# Nanobody designs against an AMP-binding protein from Xenorhabdus bovienii

Target sequence: QASPLSARDRVLQFTAVAFDTAVSEIFPTLAAGATLILRPTHLHIPDTEFNAFLQEQRITVLDVPTAFWHLWVQELAAGRCSFSRYLRTVTV

Starting nanobody (both chains are numbered sequentially): EVQLVESGGGQVETGGSLRLSCQASGSTFSRYYMAWFRQRPGKEREFVATIEPGDGSTTYGSSVKGRFTISRDNAKSTVYLQMNSLKPEDTAVYYCYAGNNNDGSWGQGTQVTVSS

Predicted complex (target, then binder):
Amino acid sequence: QASPLSARDRVLQFTAVAFDTAVSEIFPTLAAGATLILRPTHLHIPDTEFNAFLQEQRITVLDVPTAFWHLWVQELAAGRCSFSRYLRTVTV
Amino acid sequence: EVQLVESGGGQVETGGSLRLSCQASGSTFSRYYMAWFRQRPGKEREFVATIEPGDGSTTYGSSVKGRFTISRDNAKSTVYLQMNSLKPEDTAVYYCYAGNNNDGSWGQGTQVTVSS
Repeated sequence: QASPLSARDRVLQFTAVAFDTAVSEIFPTLAAGATLILRPTHLHIPDTEFNAFLQEQRITVLDVPTAFWHLWVQELAAGRCSFSRYLRTVTV
Repeated sequence: EVQLVESGGGQVETGGSLRLSCQASGSTFSRYYMAWFRQRPGKEREFVATIEPGDGSTTYGSSVKGRFTISRDNAKSTVYLQMNSLKPEDTAVYYCYAGNNNDGSWGQGTQVTVSS
């Protein structure tokens, strides 16, 4: 992770709870004292509602699958959403 | 942690051109998704362009498609944004972004001002 997590980070738990999720999202977030935000089940595509959620919850860090990133770029390119000002780290 | 430094911003007349550069250091540049975003006064960050690692596939925001070109030079660890046919609404702070599966970082931004 290029930018270490800190207590000020708000990390979106993106993937379903599993061993990989515990290793990559949950444990590092808790170890840093950061806030873990659980993704509502219905926010599974990068649409307007998803981007509004990132802004409302002030998400600073998330790790997205490559396929999700490609869809997100398409929505951003079409002008259907904007990139939250709070995001400091998006890993793919 | 990759560090990014943007340059090439400035003031230019409507219809003019500028080329922005973003030089990366630290990690292996060739594996990064590189992107440009911009932030106009009072607005959220707007997607401008992205270029993928590997095959170099590009995607452009609808407001800049046909006028802006993103490219990368892996030997120089640099991504470029060639901006042609500039309009006053292109006035913004332009940010470079780099990300891969381990890393994600923003530059500090470079101001572009397009005058009438």

None of these binders has been made or assayed, so all structures and effects on binding are predictions.

## Design 1: G to T at position 104

The starting nanobody is the first template, and the substitution is G to T at position 104, in CDR3. The glycine lies lightly against target S3, R88 and the strand T89, V90 and T91.

Predicted affinity falls, and the template is kept. The variant cannot be placed reliably on the target. Threonine branches close to the backbone and may need more room than the strand leaves.

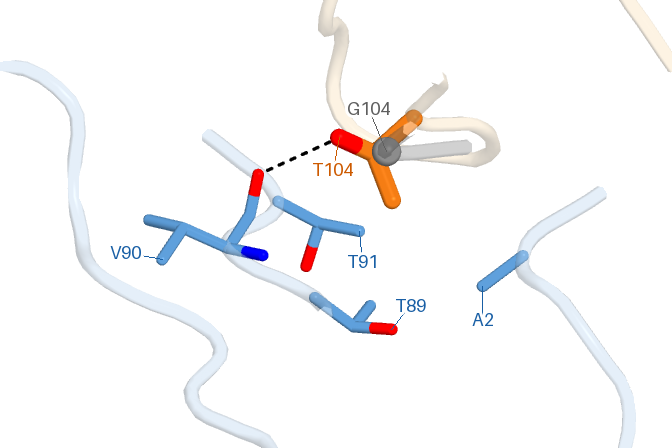
G to T at position 104 near target A2, T89, V90 and T91, with the old side chain gray, the new one orange and target residues blue. Each close-up shows one of several predicted models, with close polar atoms joined by dashes; the text goes by what most predictions agree on, which may be fewer bonds.

## Design 2: G to I at position 104

The same glycine, which skims the target from R88 to T91, is changed to a hydrophobic residue: G to I at position 104.

This design scores far below the template and is set aside. Its binding mode is uncertain. Isoleucine is branched like threonine but larger, so crowding probably outweighs any benefit from burying a nonpolar group.

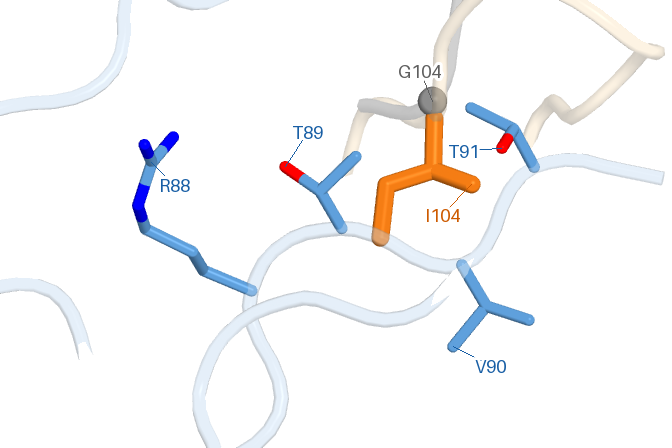
G to I at position 104, overlaid on the template's pose, with target R88, T89, V90 and T91.

## Design 3: N to H at position 101

Earlier in CDR3, the substitution is N to H at position 101. The asparagine forms a main-chain hydrogen bond with the backbone of target V92.

The change is predicted to be tolerated, scoring about level with the template, which stays. H101 makes the same bond. A contact between backbones needs no particular side chain, which likely explains the indifference.

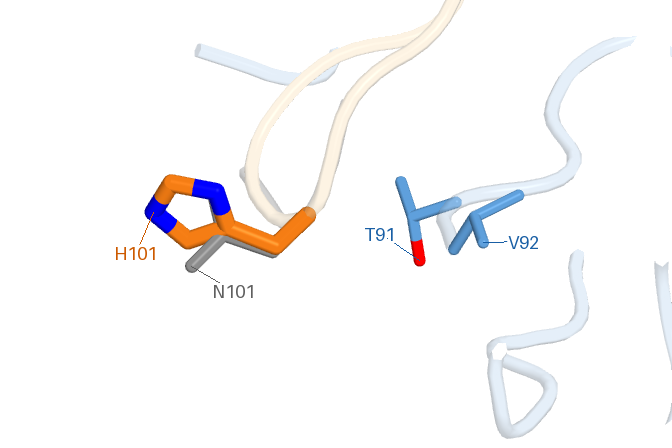
N to H at position 101, beside target T91 and V92.

## Design 4: D to E at position 103 and G to M at position 104

Neighboring CDR3 residues change together, D to E at position 103 and G to M at position 104. In the template, D103 rests against target A2, while G104 is in slight contact with S3 and R88 through T91.

The result is a large predicted loss, and neither substitution is retained. No dependable placement emerges. A long methionine could crowd the strand even without a branch, but this design cannot separate its effect from that of the glutamate.

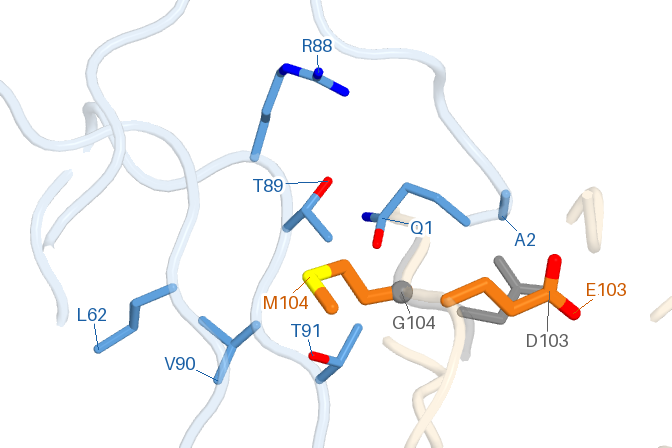
D to E at position 103 and G to M at position 104, superimposed on the template's pose, with target Q1, A2, L62 and R88 through T91.

## Design 5: G to D at position 104

G to D at position 104 puts a negative charge where the glycine grazes target R88 and the adjoining strand.

The substitution is predicted to be very damaging, so the template stands. The modelled complex is too uncertain to assign contacts. Aspartate could in principle pair with R88, but it may instead be pressed against the strand, shedding water without finding a partner.

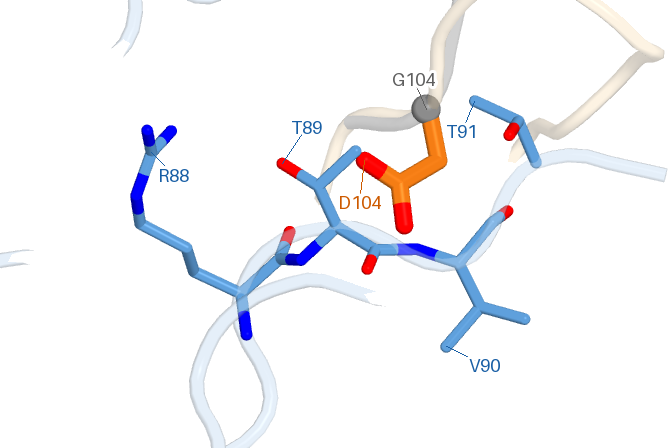
G to D at position 104, drawn on the template's pose, with target R88, T89, V90 and T91.

## Design 6: G to E at position 104

G to E at position 104 gives the same charge a longer reach from the glycine's place alongside target R88 through T91.

Predicted affinity falls steeply, and the glycine remains. Again the variant has no well-defined position on the target. Polar, hydrophobic and acidic side chains of this general size have all scored poorly here, which points to bulk as the shared problem.

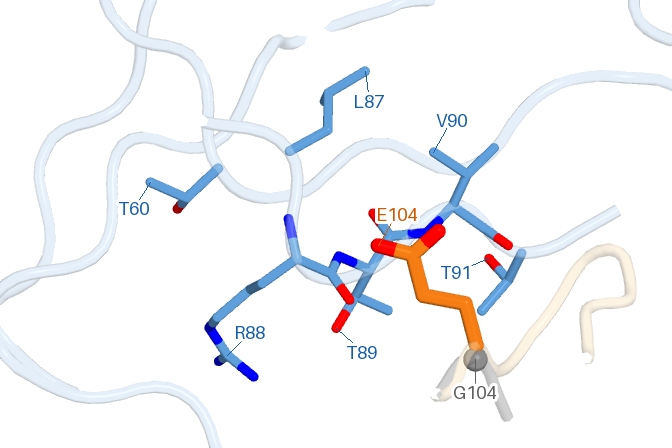
G to E at position 104, overlaid on the template's pose, with target T60 and L87 through T91.

## Design 7: Y to P at position 97

At the base of CDR3, the substitution is Y to P at position 97. The tyrosine hydrogen-bonds to the backbone of target V90.

The design scores below the template and is not carried forward. How it would dock is unclear. Proline cannot supply tyrosine's hydroxyl, and it may also distort the nanobody strand leading into CDR3.

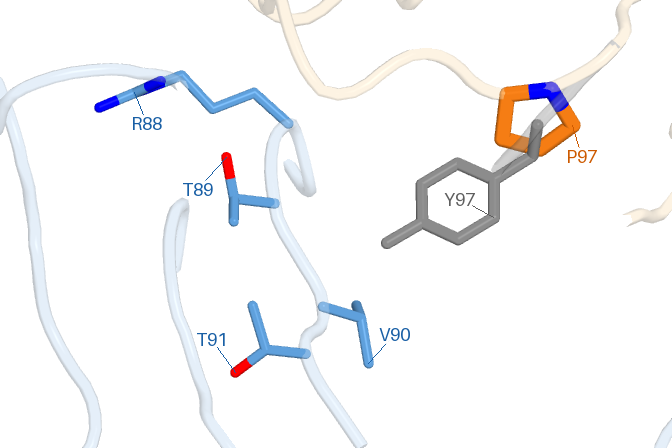
Y to P at position 97, superimposed on the template's pose, with target R88, T89, V90 and T91.

## Design 8: G to L at position 99

Another CDR3 glycine is replaced, G to L at position 99. It has only a faint contact with target V90.

Predicted affinity rises, and this design becomes the template. L99 nestles against target W69, V90, T91 and V92, apparently filling a largely hydrophobic space between helix and strand that glycine leaves empty.

Other contacts shift as well. Binder E1 trades its contact with target A2 for hydrogen bonds to Q1 and S3, and binder E44 bonds to the backbone of R85. Binder N101 loses its bond to V92, and D103 no longer rests on A2.

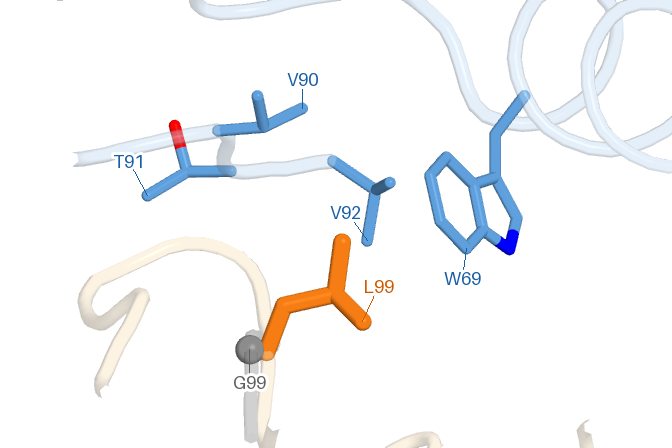
G to L at position 99, among target W69, V90, T91 and V92.

## Design 9: Y to L at position 33 and N to S at position 102

This design pairs Y to L at position 33, in CDR1, with N to S at position 102, in CDR3. In the new template, Y33 lies against target W69 and V92 and hydrogen-bonds to H70. N102 shares a backbone hydrogen bond with target A2.

Together they are predicted to be very harmful, and both are dropped. The variant finds no convincing pose. Leucine lacks a ring and a polar group to offer W69 and H70, and serine might alter the shape of CDR3, but either substitution could be responsible.

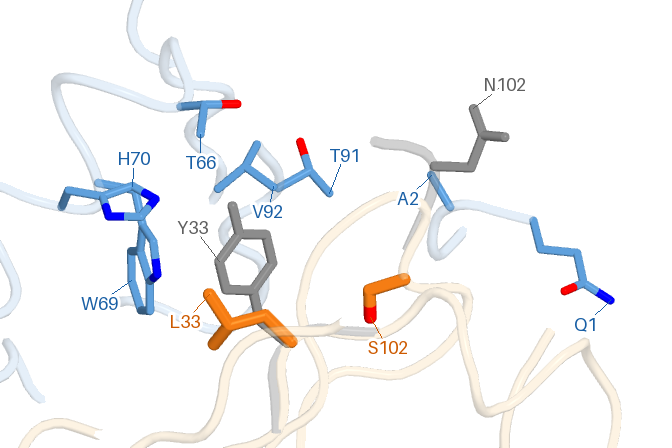
Y to L at position 33 and N to S at position 102, drawn on the template's pose, with target Q1, A2, T66, W69, H70, T91 and V92.

## Design 10: G to A at position 104

With L99 in place, the substitution is G to A at position 104. The glycine still brushes target R88, T89, V90 and T91.

Alanine is predicted to be advantageous and joins the template. It lightly contacts target A2 and T89 through T91, and binder D103 gains a hydrogen bond to the backbone of A2. A methyl group probably fits where larger side chains do not, and it may steady the loop by restricting the backbone. The larger residues were all tried without L99, so the comparison is imperfect.

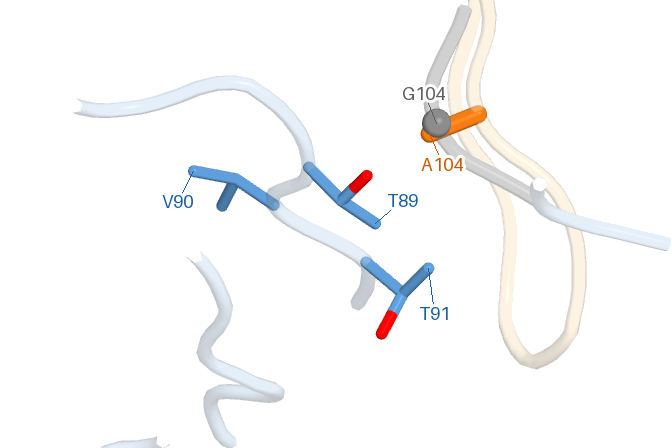
G to A at position 104, next to target T89, V90 and T91.

## Design 11: D to E at position 103

D to E at position 103 now appears on its own. The aspartate sits against target Q1 and hydrogen-bonds to the backbone of A2.

This is a predicted loss, and the template keeps D103. The glutamate makes only glancing contact with target Q1, A2 and T91, and binder E1 loses its hydrogen bond to S3. Since the charge is unchanged, the extra methylene likely spoils the geometry of the bond to A2.

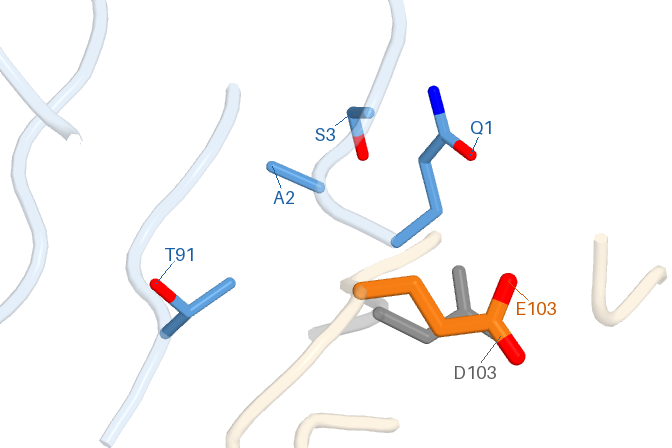
D to E at position 103, near target Q1, A2, S3 and T91.

## Design 12: Y to H at position 33 and N to S at position 100

The substitutions are Y to H at position 33 and N to S at position 100. Binder Y33 leans on target W69 and V92 and bonds to H70, while N100, in CDR3, pairs with V92 through the backbone.

The design scores above the template and replaces it. S100 preserves the backbone bond. H33 is only loosely in touch with target T66, W69, H70 and V92, so the contacts do not explain the predicted gain. Neither substitution can be credited alone, although tyrosine is evidently dispensable in this combination.

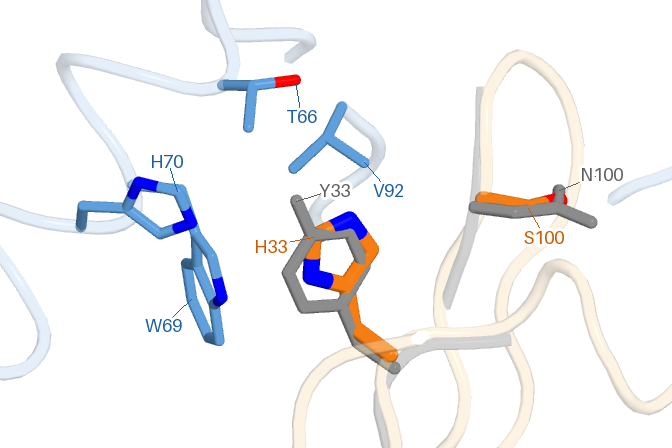
Y to H at position 33 and N to S at position 100, with target T66, W69, H70 and V92.

## Design 13: L to Y at position 99

L to Y at position 99 places an aromatic ring where the leucine fits against target W69, V90, T91 and V92.

Predicted affinity falls sharply, and L99 stays. The variant's placement on the target is unresolved. The space that accepts leucine is probably too confined for a long, rigid ring with a polar tip.

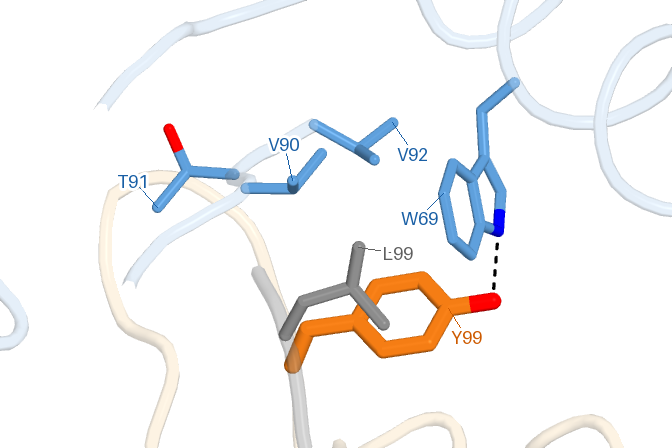
L to Y at position 99, with target W69, V90, T91 and V92.

## Design 14: N to H at position 101

N to H at position 101 returns on the current template, where the asparagine only grazes target D63, T91 and V92.

It is predicted to be harmless but brings no clear advantage, so the template is unchanged. H101 keeps a slight contact with V92. Elsewhere, binder E44 meets target S84, and D103 bonds to the backbone of Q1. Level results on both templates suggest that this side chain contributes little.

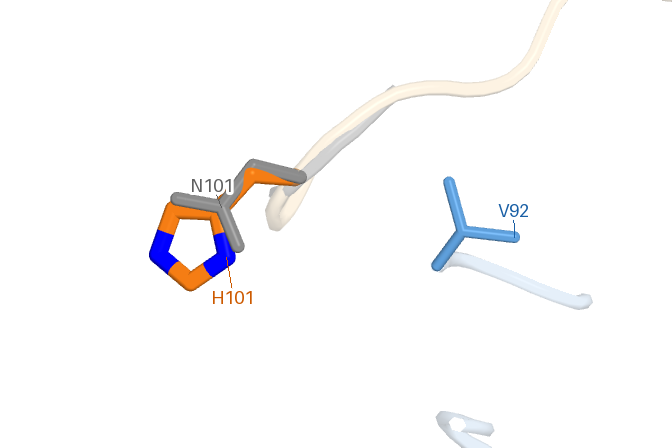
N to H at position 101, beside target V92.

## Design 15: L to I at position 99

L to I at position 99 keeps the size and hydrophobicity of the residue touching target W69 and V90 through V92, but moves its branch nearer the backbone.

The predicted loss is large, and the template retains leucine. I99 still contacts V90, T91 and V92, but no longer sits against W69. Reaching that tryptophan seems to matter, and hydrophobicity appears insufficient without the matching shape.

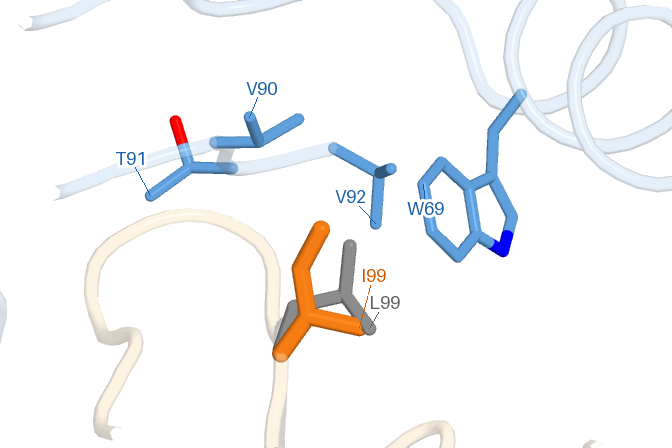
L to I at position 99, with target W69, V90, T91 and V92.

## Design 16: A to G at position 104

A to G at position 104 restores the starting residue. The alanine is in light contact with target A2, T89, V90 and T91.

The reversion scores far below the template, so A104 is kept. Glycine skims S3 and the same strand. Binder E1 loses its bond to target S3, N102 its backbone bond to A2, and D103 its contact with Q1. New contacts, from binder E44 to Q55, Y97 to V90 and N101 to V92, apparently do not compensate. Alanine may therefore act mainly by holding CDR3 in a shape that engages the target's N-terminal residues.

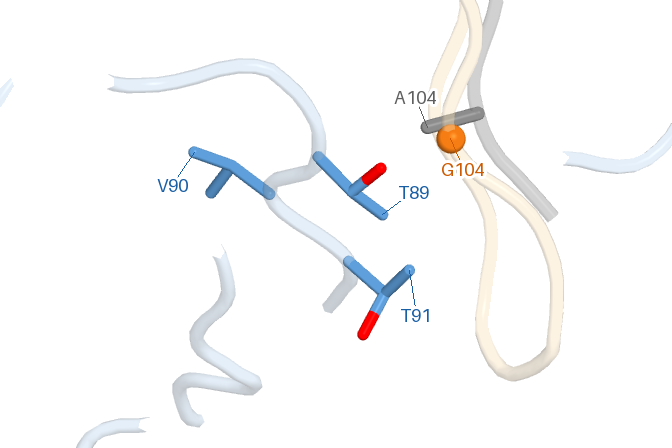
A to G at position 104, next to target T89, V90 and T91.

## The final design

Design 12 is the best overall and carries Y to H at position 33, G to L at position 99, N to S at position 100 and G to A at position 104. Its predicted affinity is far above that of the starting nanobody, though the modelled interface is only moderately certain.

Final sequence: EVQLVESGGGQVETGGSLRLSCQASGSTFSRYHMAWFRQRPGKEREFVATIEPGDGSTTYGSSVKGRFTISRDNAKSTVYLQMNSLKPEDTAVYYCYALSNNDASWGQGTQVTVSS

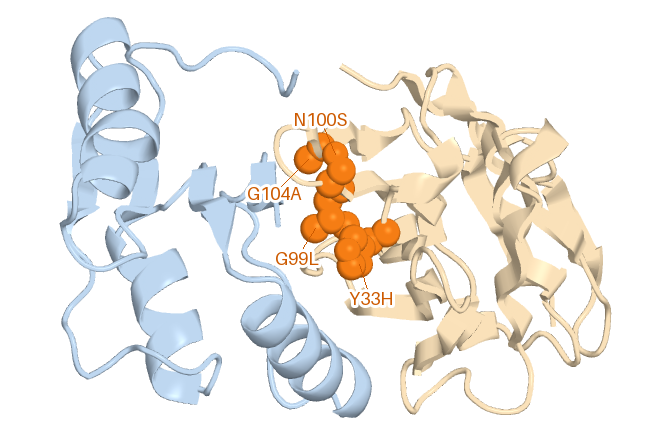
The whole final complex, with the target pale blue, the binder pale orange and side chains that differ from the start as orange spheres.

## What the predictions favor on this target

The predictions favor a CDR3 that runs along target V90 through V92 and bridges to W69. Leucine at binder position 99 makes that bridge, while glycine leaves the space empty and isoleucine and tyrosine score far below leucine. At position 104, alanine is preferred to glycine, and the larger residues tried are best avoided.

Hydrogen bonds to the target's backbone support this fit. Binder Y97 bonds to V90, and proline there is predicted to be damaging. S100 and N102 pair through their backbones with V92 and A2, and position 103 favors the shorter aspartate over glutamate. Position 101 accepts asparagine or histidine. H33 and S100 are supported only as a pair, just as L33 and S102 are disfavored only as a pair. If the target sequence is one domain of a longer protein, contacts at its ends, Q1 and V92, may differ in the full chain.

The rest of the modelled interface comes from residues that are never varied here, so their preferences are unknown. Binder F47 covers target V73, L76 and A77, with T59 also on V73, and F37 and W106 contact F83. Binder E52 hydrogen-bonds to target H70 and E1 to Q1 and S3, while S62, R45 and W106 bond to the backbones of A77, F83 and R88, respectively. The predictions support keeping these aromatic and polar contacts around L99 and A104.